We start with a nanobody of 123 residues, modeled against an SRPBCC family protein from Rhodococcus. Every structure we look at is computed, and every effect on binding is a prediction drawn from those structures, with nothing measured.

The target sequence: MLTVHAEVRTPLDQKLVWGRIGDFFAIHRWHPDAEHTARDDSRNSVRCVALQGGGEAIEELINQTEQSYSYKMVGGSIPVCNYQATVAVARDGESGETVVSWDAEFDADGIPAEQARQLITGFYEGGLAAAVR

The starting design: QVQLQESGGGLVQAGGSLRVSCAASGRPSFSYTMAWFRQAPGKEREFLAAMSYFLSTKYGDSVRGRFTISRDYAKNSVDLQLDGLRPEDTAVYYCAAARRGSLSETESGYGYWGQGTQVTVSS

Modelled complex:
Amino acid sequence: MLTVHAEVRTPLDQKLVWGRIGDFFAIHRWHPDAEHTARDDSRNSVRCVALQGGGEAIEELINQTEQSYSYKMVGGSIPVCNYQATVAVARDGESGETVVSWDAEFDADGIPAEQARQLITGFYEGGLAAAVR
Amino acid sequence: QVQLQESGGGLVQAGGSLRVSCAASGRPSFSYTMAWFRQAPGKEREFLAAMSYFLSTKYGDSVRGRFTISRDYAKNSVDLQLDGLRPEDTAVYYCAAARRGSLSETESGYGYWGQGTQVTVSS
């Protein structure tokens, strides 16, 4: 089981950032690698994300609060399996900054473990950098 | 702005193998599609292979089964393994990158290009 943790800090207000990224079905509006997002017609709470370069991620929402959502991958072309992840915002009580985090656990599927970790890390870091602009 | 540098070209005997590499520098995007093309003297640039950030691949018909594209995220590089080389594979091999879009087989689909590396296959 591999894990990835990525985070970014910003002086932007926590509610403003969550307003940008907190809609599970709208990742394409903020993540530069997400080209389009659609709800799956046959499964409640499933998103189909078309990725830049022709891949896709099919993901099911597990849980959602006013500050976080958690989801799992249920299909697509990404070479990982047993994938679960959480996107969250929080305020650092000491600095007053907003901390945006993205955490995952998964197994590599058909590729070396280090390459799978680096793929997910890059996707997370690119998205988080865009989220706080 | 992405800068691309190919390496690994050279002279090889027919039936042999060679690995060409493309390193990206400057302001690389994790979403860049990377591709390999080649151009023999007097011919148009020919698509060989492309790989998306998410490891989806496309191969040109003439090289399917003989050439293999791979990606190393840590080195920010894309390699093309050339196996079963023939004299007609002699060409300048070019690395290309696109900021967005599908795995294009046409050179107009790519906005960034390397200088090329010469591969020469002797009989």

Numbering runs sequentially along each chain, with no antibody scheme. The binder leads with CDR2. Its Tyr53 hydrogen-bonds to the backbone of target Leu119 and Phe123 and rests on Leu119 and Gly122, all helical residues. Its Phe54 lies against target Asp33, Leu51, Ile78, Leu119 and Phe123, and its Leu55 against Ile111 and Leu119. To one side, CDR1 Ser31 hydrogen-bonds to target Asp33, and CDR3 Arg100 leans on target Gln52. To the other, framework Tyr73 covers target Gln115, Gln118 and Leu119, while Arg71 makes a backbone hydrogen bond to Gln115. This is our first template, meaning the best design so far, which each new design is built from and compared with.

We begin with Ser31→Lys + Ser56→Asp. Ser31 holds that bond to target Asp33, and Ser56, in CDR2, grazes target Gly53 and Gly55. As long as this pair is included, the binder is predicted to underperform the template. The model finds no reliable placement for it. Lysine beside aspartate sounds attractive, but it may be too long to replace a close serine contact, and Asp56 could equally be responsible.

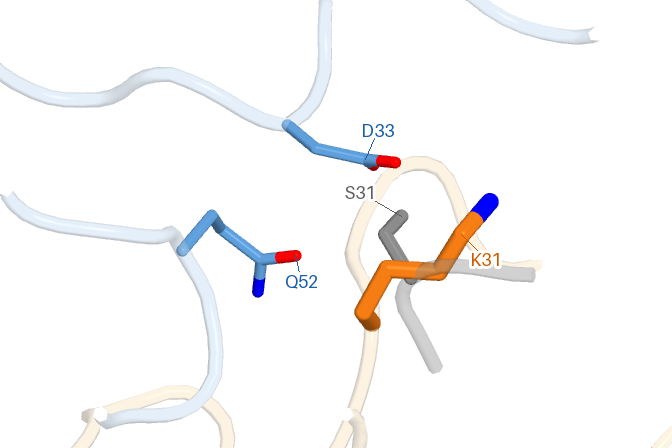
Ser31→Lys near target Asp33 and Gln52, with the old side chain in gray, the new one in orange and target residues in blue. Only one of the repeated predictions is pictured each time, with dashes for its possible hydrogen bonds; the text counts only contacts that most of the models share.

Next is Ala98→Val, at a CDR3 position with no steady target contact. Note on this edit: predicted binding goes up sharply. Val98 stays off the target too, but CDR2 shifts. Binder Leu55 trades target Ile111 for Pro79, and Ser56 settles on target Gly54, bonding to its backbone. The bonds from binder Tyr53 to Phe123 and from Arg71 to Gln115 are lost. Perhaps the branched side chain supports the loops from within. This becomes the template.

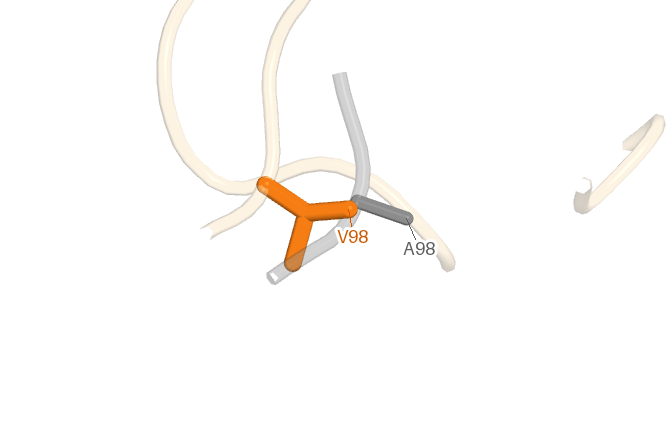
Ala98→Val, with no target residue close enough to draw.

Now take Lys58→Asn + Leu103→Pro. Lys58, in CDR2, has no lasting contact, and Leu103, in CDR3, only brushes target Gly53. If we introduce both, what we expect to see is tighter binding. Pro103 now sits against Gly53, while Asn58 remains clear of the target. Proline may stiffen the loop in a useful shape, though we cannot separate the two edits. We carry both forward.

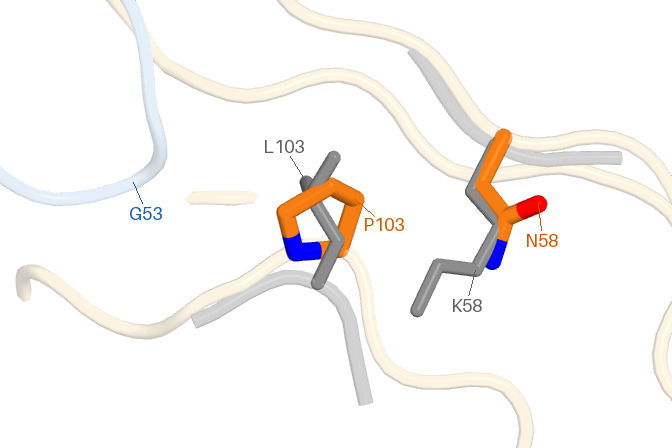
Leu103→Pro and Lys58→Asn, with target Gly53.

Then comes Ser31→Lys + Phe54→Leu + Pro103→Asn. The old residues touch, in turn, target Asp33; Asp33, Leu51, Ile78 and Phe123; and Gly53. Following these edits, the modeled complex is much less stable, and its arrangement is uncertain. Leucine may fill the greasy patch less fully than an aromatic ring, but two other contacts are disturbed at the same time.

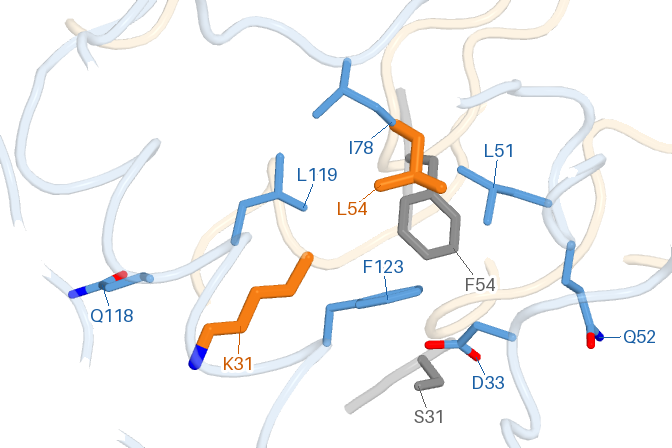
Phe54→Leu and Ser31→Lys among target Asp33, Leu51, Gln52, Ile78, Leu119 and Phe123.

We try Ser102→Pro alone, where CDR3 skims target Gly53. As long as this edit is included, the binder is expected to fall short of this template. The proline skims Gly53 just as the serine does, so the contacts offer no explanation.

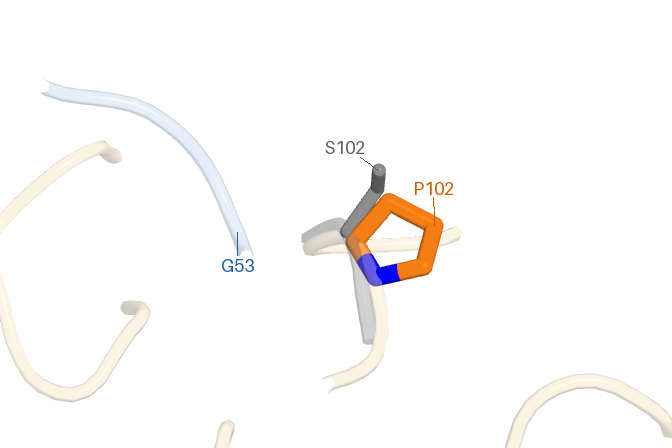
Ser102→Pro beside target Gly53.

Ser31→Phe replaces the hydroxyl that bonds to target Asp33. Note on this edit: computed binding goes down steeply. No dependable docking emerges. A phenyl ring cannot donate that hydrogen bond, and it probably puts unwelcome bulk beside a charged group.

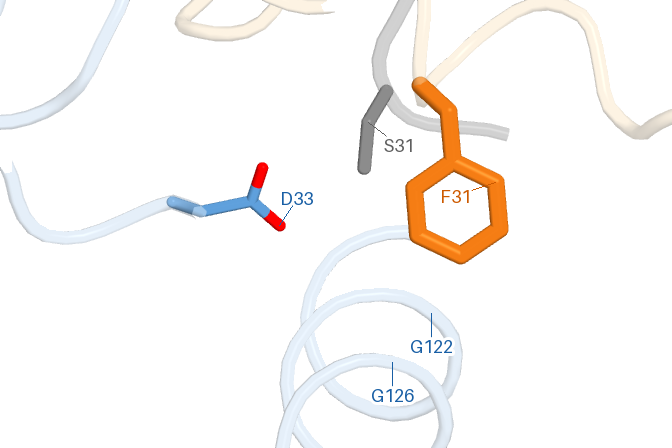
Ser31→Phe, laid onto the template's pose, with target Asp33, Gly122 and Gly126.

Consider Ser31→Thr + Tyr53→Arg + Arg100→Asn. Ser31 bonds to target Asp33. In this template, Tyr53 rests on target Leu119 and bonds to the backbone of Gln118 and Leu119, while Arg100 lies on target Pro32 and Gln52 and forms a salt bridge with Asp33. If we introduce all three, what the model predicts is far looser binding. It cannot place the binder with confidence. Losing an aromatic contact and a salt bridge together is a plausible cause, so we learn little about threonine itself.

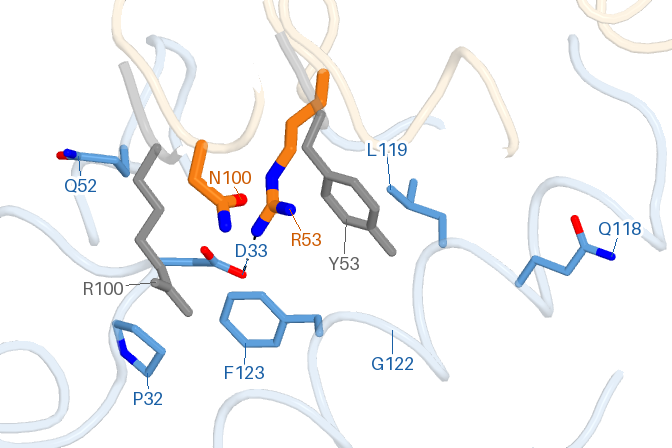
Tyr53→Arg and Arg100→Asn, with target Pro32, Asp33, Gln52, Gln118, Leu119 and Phe123.

Gly101→Arg adds a side chain where CDR3 passes lightly over target Gly53. Following this edit, the complex is predicted to be far less stable. The arginine gains no real contact, and binder Leu55 comes off target Pro79. The loop may need glycine's small size or its freedom to adopt unusual backbone angles.

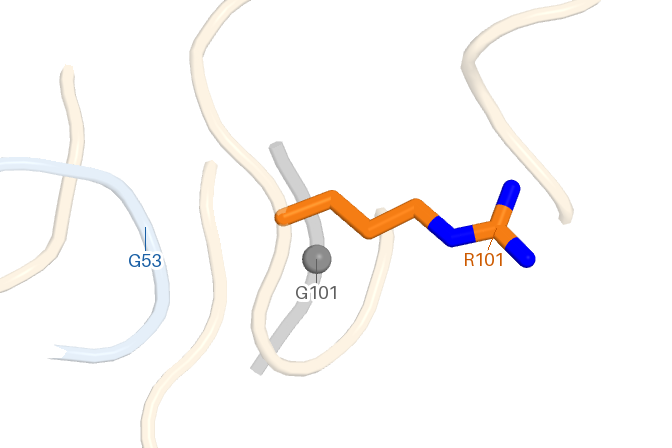
Gly101→Arg beside target Gly53.

Now we pair Met34→Tyr + Ser102→Pro. Met34, in CDR1, makes no consistent target contact, and Ser102 grazes target Gly53. As long as both are included, the binder is predicted to trail the template badly. Its position on the target is unresolved. The drop is larger than with Pro102 alone, suggesting that the tyrosine adds a cost in this background.

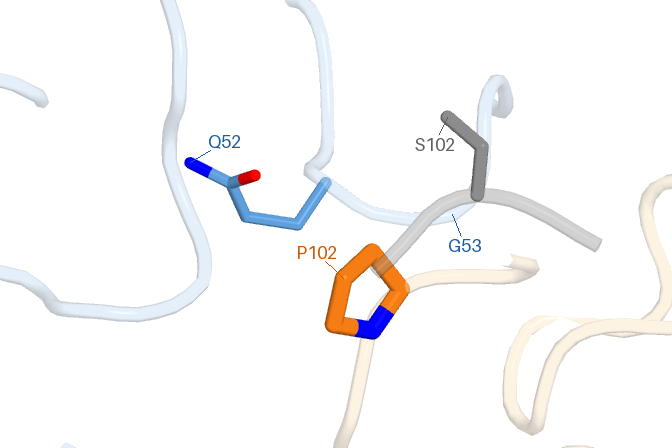
Ser102→Pro with target Gln52 and Gly53.

Our next design is Ser56→Val + Arg99→Leu + Ser102→Pro. Ser56 touches target Gly54 and bonds to its backbone, Arg99 in CDR3 has no steady contact, and Ser102 grazes target Gly53. Note on this trio: predicted binding goes up. Val56 keeps the packing on Gly54 without the bond, Leu99 stays off the target, and Pro102 still only grazes. Binder Leu55 regains target Ile111 and Leu119, and binder Ala74 gains a backbone bond to Gln118, while Asp72 loses its bond to Gln115. Better hydrophobic seating of CDR2 may be the benefit. Since Pro102 hurt on its own, its partners probably compensate for it or change its effect. All three enter the template.

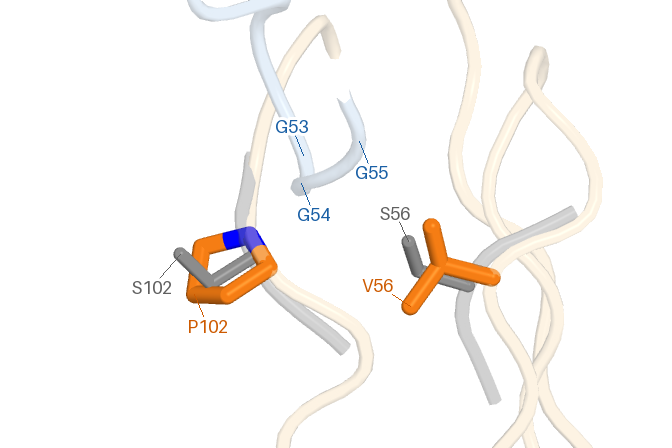
Ser56→Val and Ser102→Pro along target Gly53, Gly54 and Gly55.

Take Val56→Asn + Gly101→Ser, where the valine rests on target Gly54 and the glycine brushes target Gly53. If we introduce these, what we expect to see is much looser binding. Asn56 touches Gly54 and restores the backbone bond, and Ser101 still only brushes Gly53, but binder Leu55 loses target Ile111 and Leu119. The recovered bond seems a poor trade for that packing, whichever edit displaces it.

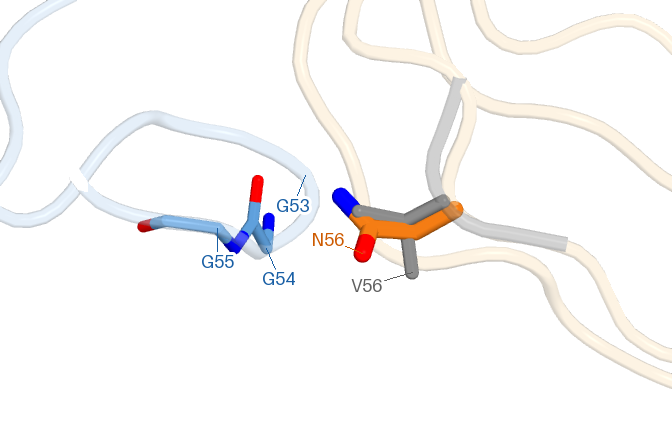
Val56→Asn along target Gly53, Gly54 and Gly55.

We turn to Phe54→Pro + Pro103→Asp. Phe54 contacts target Asp33, Leu51, Ile78 and Phe123, and Pro103 now makes only a glancing contact with target Gly53. Following these edits, the computed complex is much less stable, with no clear binding geometry. Proline lacks the ring's reach and could bend CDR2, while aspartate adds a charge near the interface. Either could contribute.

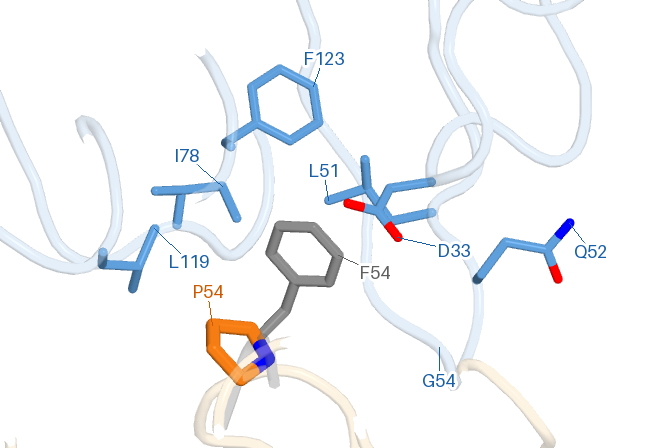
Phe54→Pro, laid onto the template's pose, with target Asp33, Leu51, Ile78, Leu119 and Phe123.

Next we have Tyr53→Phe + Gly101→Tyr. Tyr53 lies on target Leu119 and bonds to its backbone, and Gly101 skims target Gly53. As long as this pair is included, the binder is expected to underperform the template by a wide margin. Phe53, lacking the hydroxyl, loses the bond and hardly reaches Leu119, while Tyr101 still just skims. Binder Ser52 gains a bond to the backbone of target Gly53, Pro102 closes on Gly53, and Phe54 reaches Leu119, apparently without making up the loss. The hydroxyl may matter, but replacing Gly101 was costly by itself earlier.

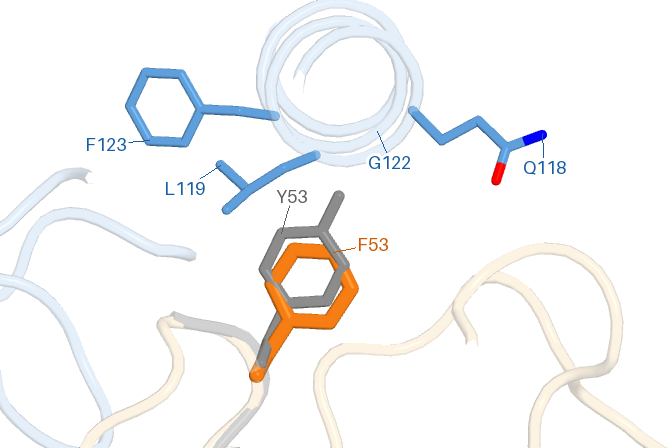
Tyr53→Phe with target Gln118, Leu119, Gly122 and Phe123.

Within CDR1, we try Phe30→Gly + Met34→Tyr. Phe30 just reaches target Gly122, and Met34 has no steady contact. Note on this pair: predicted binding goes up. Neither new residue holds the target. Binder Phe54 adds target Leu119, while the backbone bonds from Ala74 to target Gln118 and from Arg100 to target Pro32 disappear. Tyr34 was part of a much weaker design before, so perhaps removing the ring at position 30 lets CDR1 accommodate it, although other positions have changed too. This is our new template.

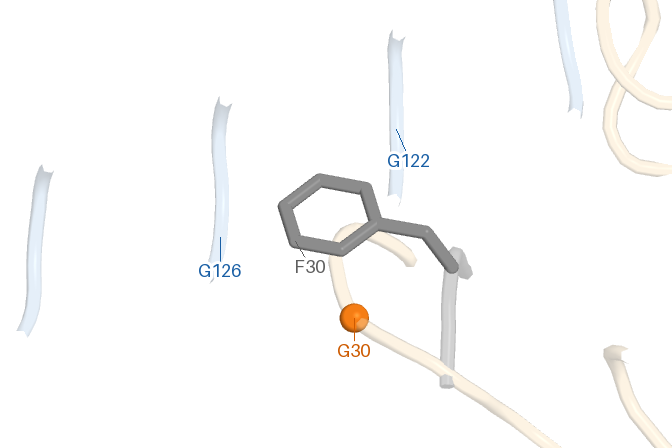
Phe30→Gly near target Gly122 and Gly126.

Now consider Ser52→Asn + Phe54→Val + Gly101→Tyr. Ser52, in CDR2, sits against target Gly53, which Gly101 also grazes, and Phe54 spans target Asp33, Leu51, Ile78, Leu119 and Phe123. If we introduce these edits, what the model predicts is far looser binding. It settles on no convincing complex. Valine probably underfills the hydrophobic patch, and the other two may crowd the target's glycine loop.

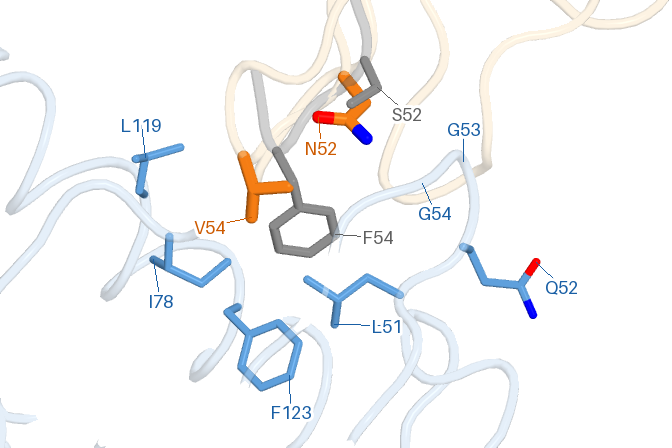
Phe54→Val and Ser52→Asn, with target Leu51, Gln52, Gly53, Gly54, Ile78, Leu119 and Phe123.

Ser31→Asn + Pro102→Glu changes the residue bonded to target Asp33 and one that brushes target Gly53. Following these edits, the modeled complex is about equally stable. Asn31 keeps the bond, packs against Asp33 and adds a bond to the backbone of target Gln52. Glu102 presses on Gly53 but brings its negative charge near target Glu35, and binder Leu55 loses target Pro79. Gains and costs may cancel, and the template stays.

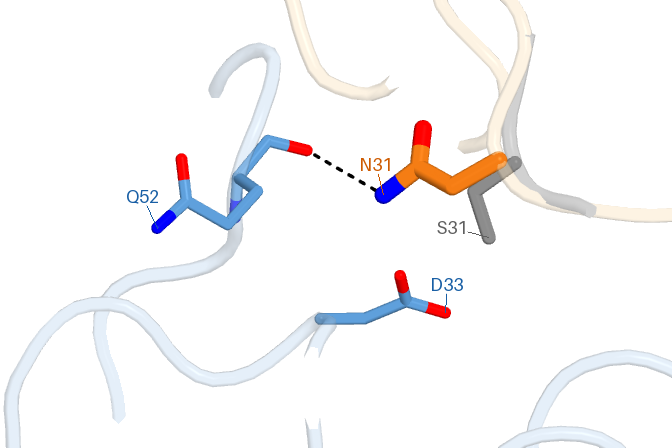
Ser31→Asn with target Asp33 and Gln52.

Then we try Tyr53→Arg + Val56→Phe + Gly101→Lys. Tyr53 bonds to and rests on target Leu119, Val56 lies on target Gly54, and Gly101 grazes target Gly53. As long as these are included, the binder is predicted to fall far behind the template. The model gives no trustworthy orientation. Two new charges and extra bulk along a close-fitting surface could all play a part.

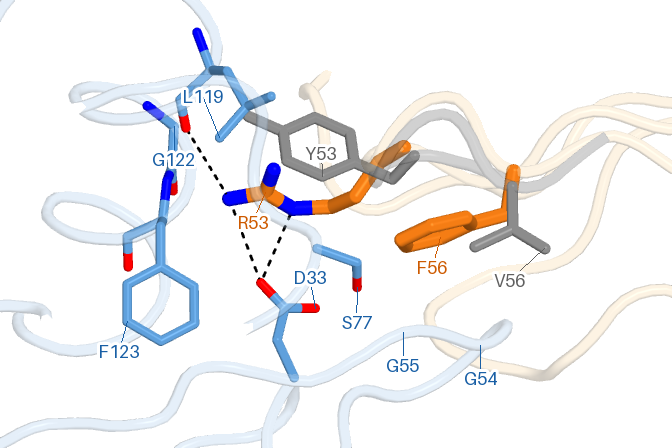
Tyr53→Arg and Val56→Phe, with target Asp33, Gly54, Gly55, Ser77, Leu119 and Phe123.

Ser52→Ile changes the small residue lying against target Gly53. Note on this edit: computed binding goes down sharply. The binder again lacks a well-defined placement. With no side chain on Gly53, the chains can approach closely, and a branched isoleucine probably holds them apart.

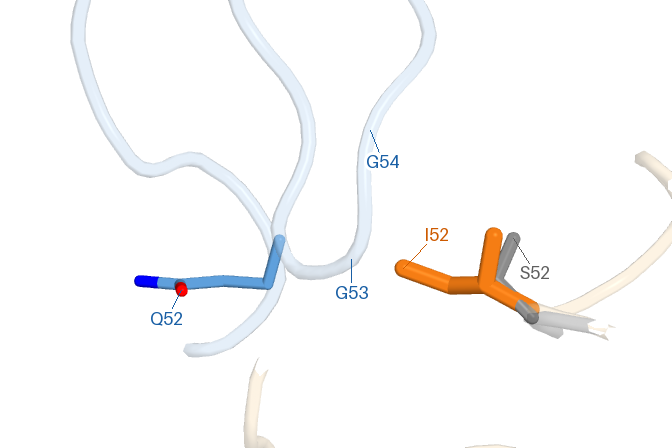
Ser52→Ile, laid onto the template's pose, with target Gln52, Gly53 and Gly54.

The best design overall therefore carries Phe30→Gly + Met34→Tyr + Ser56→Val + Lys58→Asn + Ala98→Val + Arg99→Leu + Ser102→Pro + Leu103→Pro. It is predicted to bind far better than the start, and its interface is modeled with confidence.

Its sequence: QVQLQESGGGLVQAGGSLRVSCAASGRPSGSYTYAWFRQAPGKEREFLAAMSYFLVTNYGDSVRGRFTISRDYAKNSVDLQLDGLRPEDTAVYYCAAVLRGPPSETESGYGYWGQGTQVTVSS

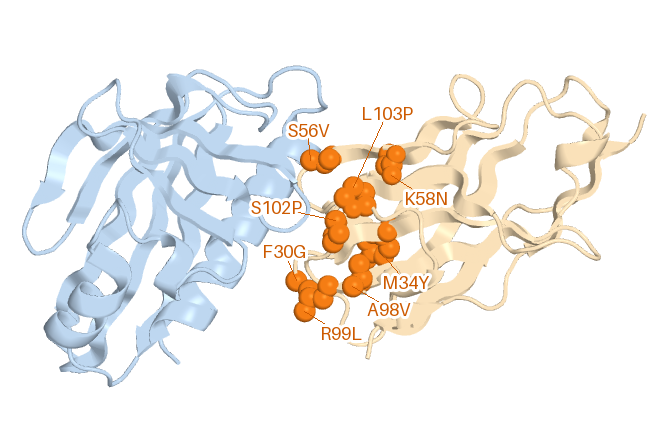
The whole final complex, with the target in pale blue, the binder in pale orange and the side chains that differ from the start as orange spheres.

So what does this target want? The predictions favor a hydrophobic center supplied by CDR2: an aromatic Phe54 against target Leu51, Ile78, Leu119 and Phe123, Leu55 on target Pro79, Ile111 and Leu119, and Tyr53 both packing on Leu119 and bonding to its backbone. Framework Tyr73 extends the contact along that helix. Bear in mind that binder positions 53 and 54 were only changed in combinations, and 55 and 73 never were.

At target Asp33, the predictions favor a compact hydrogen-bond donor at binder position 31, serine or possibly asparagine, with Arg100 supplying a salt bridge. Along target Gly53 and Gly54, they favor modest side chains on the binder: serine at 52, valine at 56 and glycine at 101. Away from the target, valine at 98 gives the clearest single gain, probably by shaping the loops, while Pro102 and Tyr34 appear useful or tolerable only in the right company. The predictions argue against bulk at 31 or 52, shrinking Phe54, replacing Tyr53, and any of the side chains tried at 101.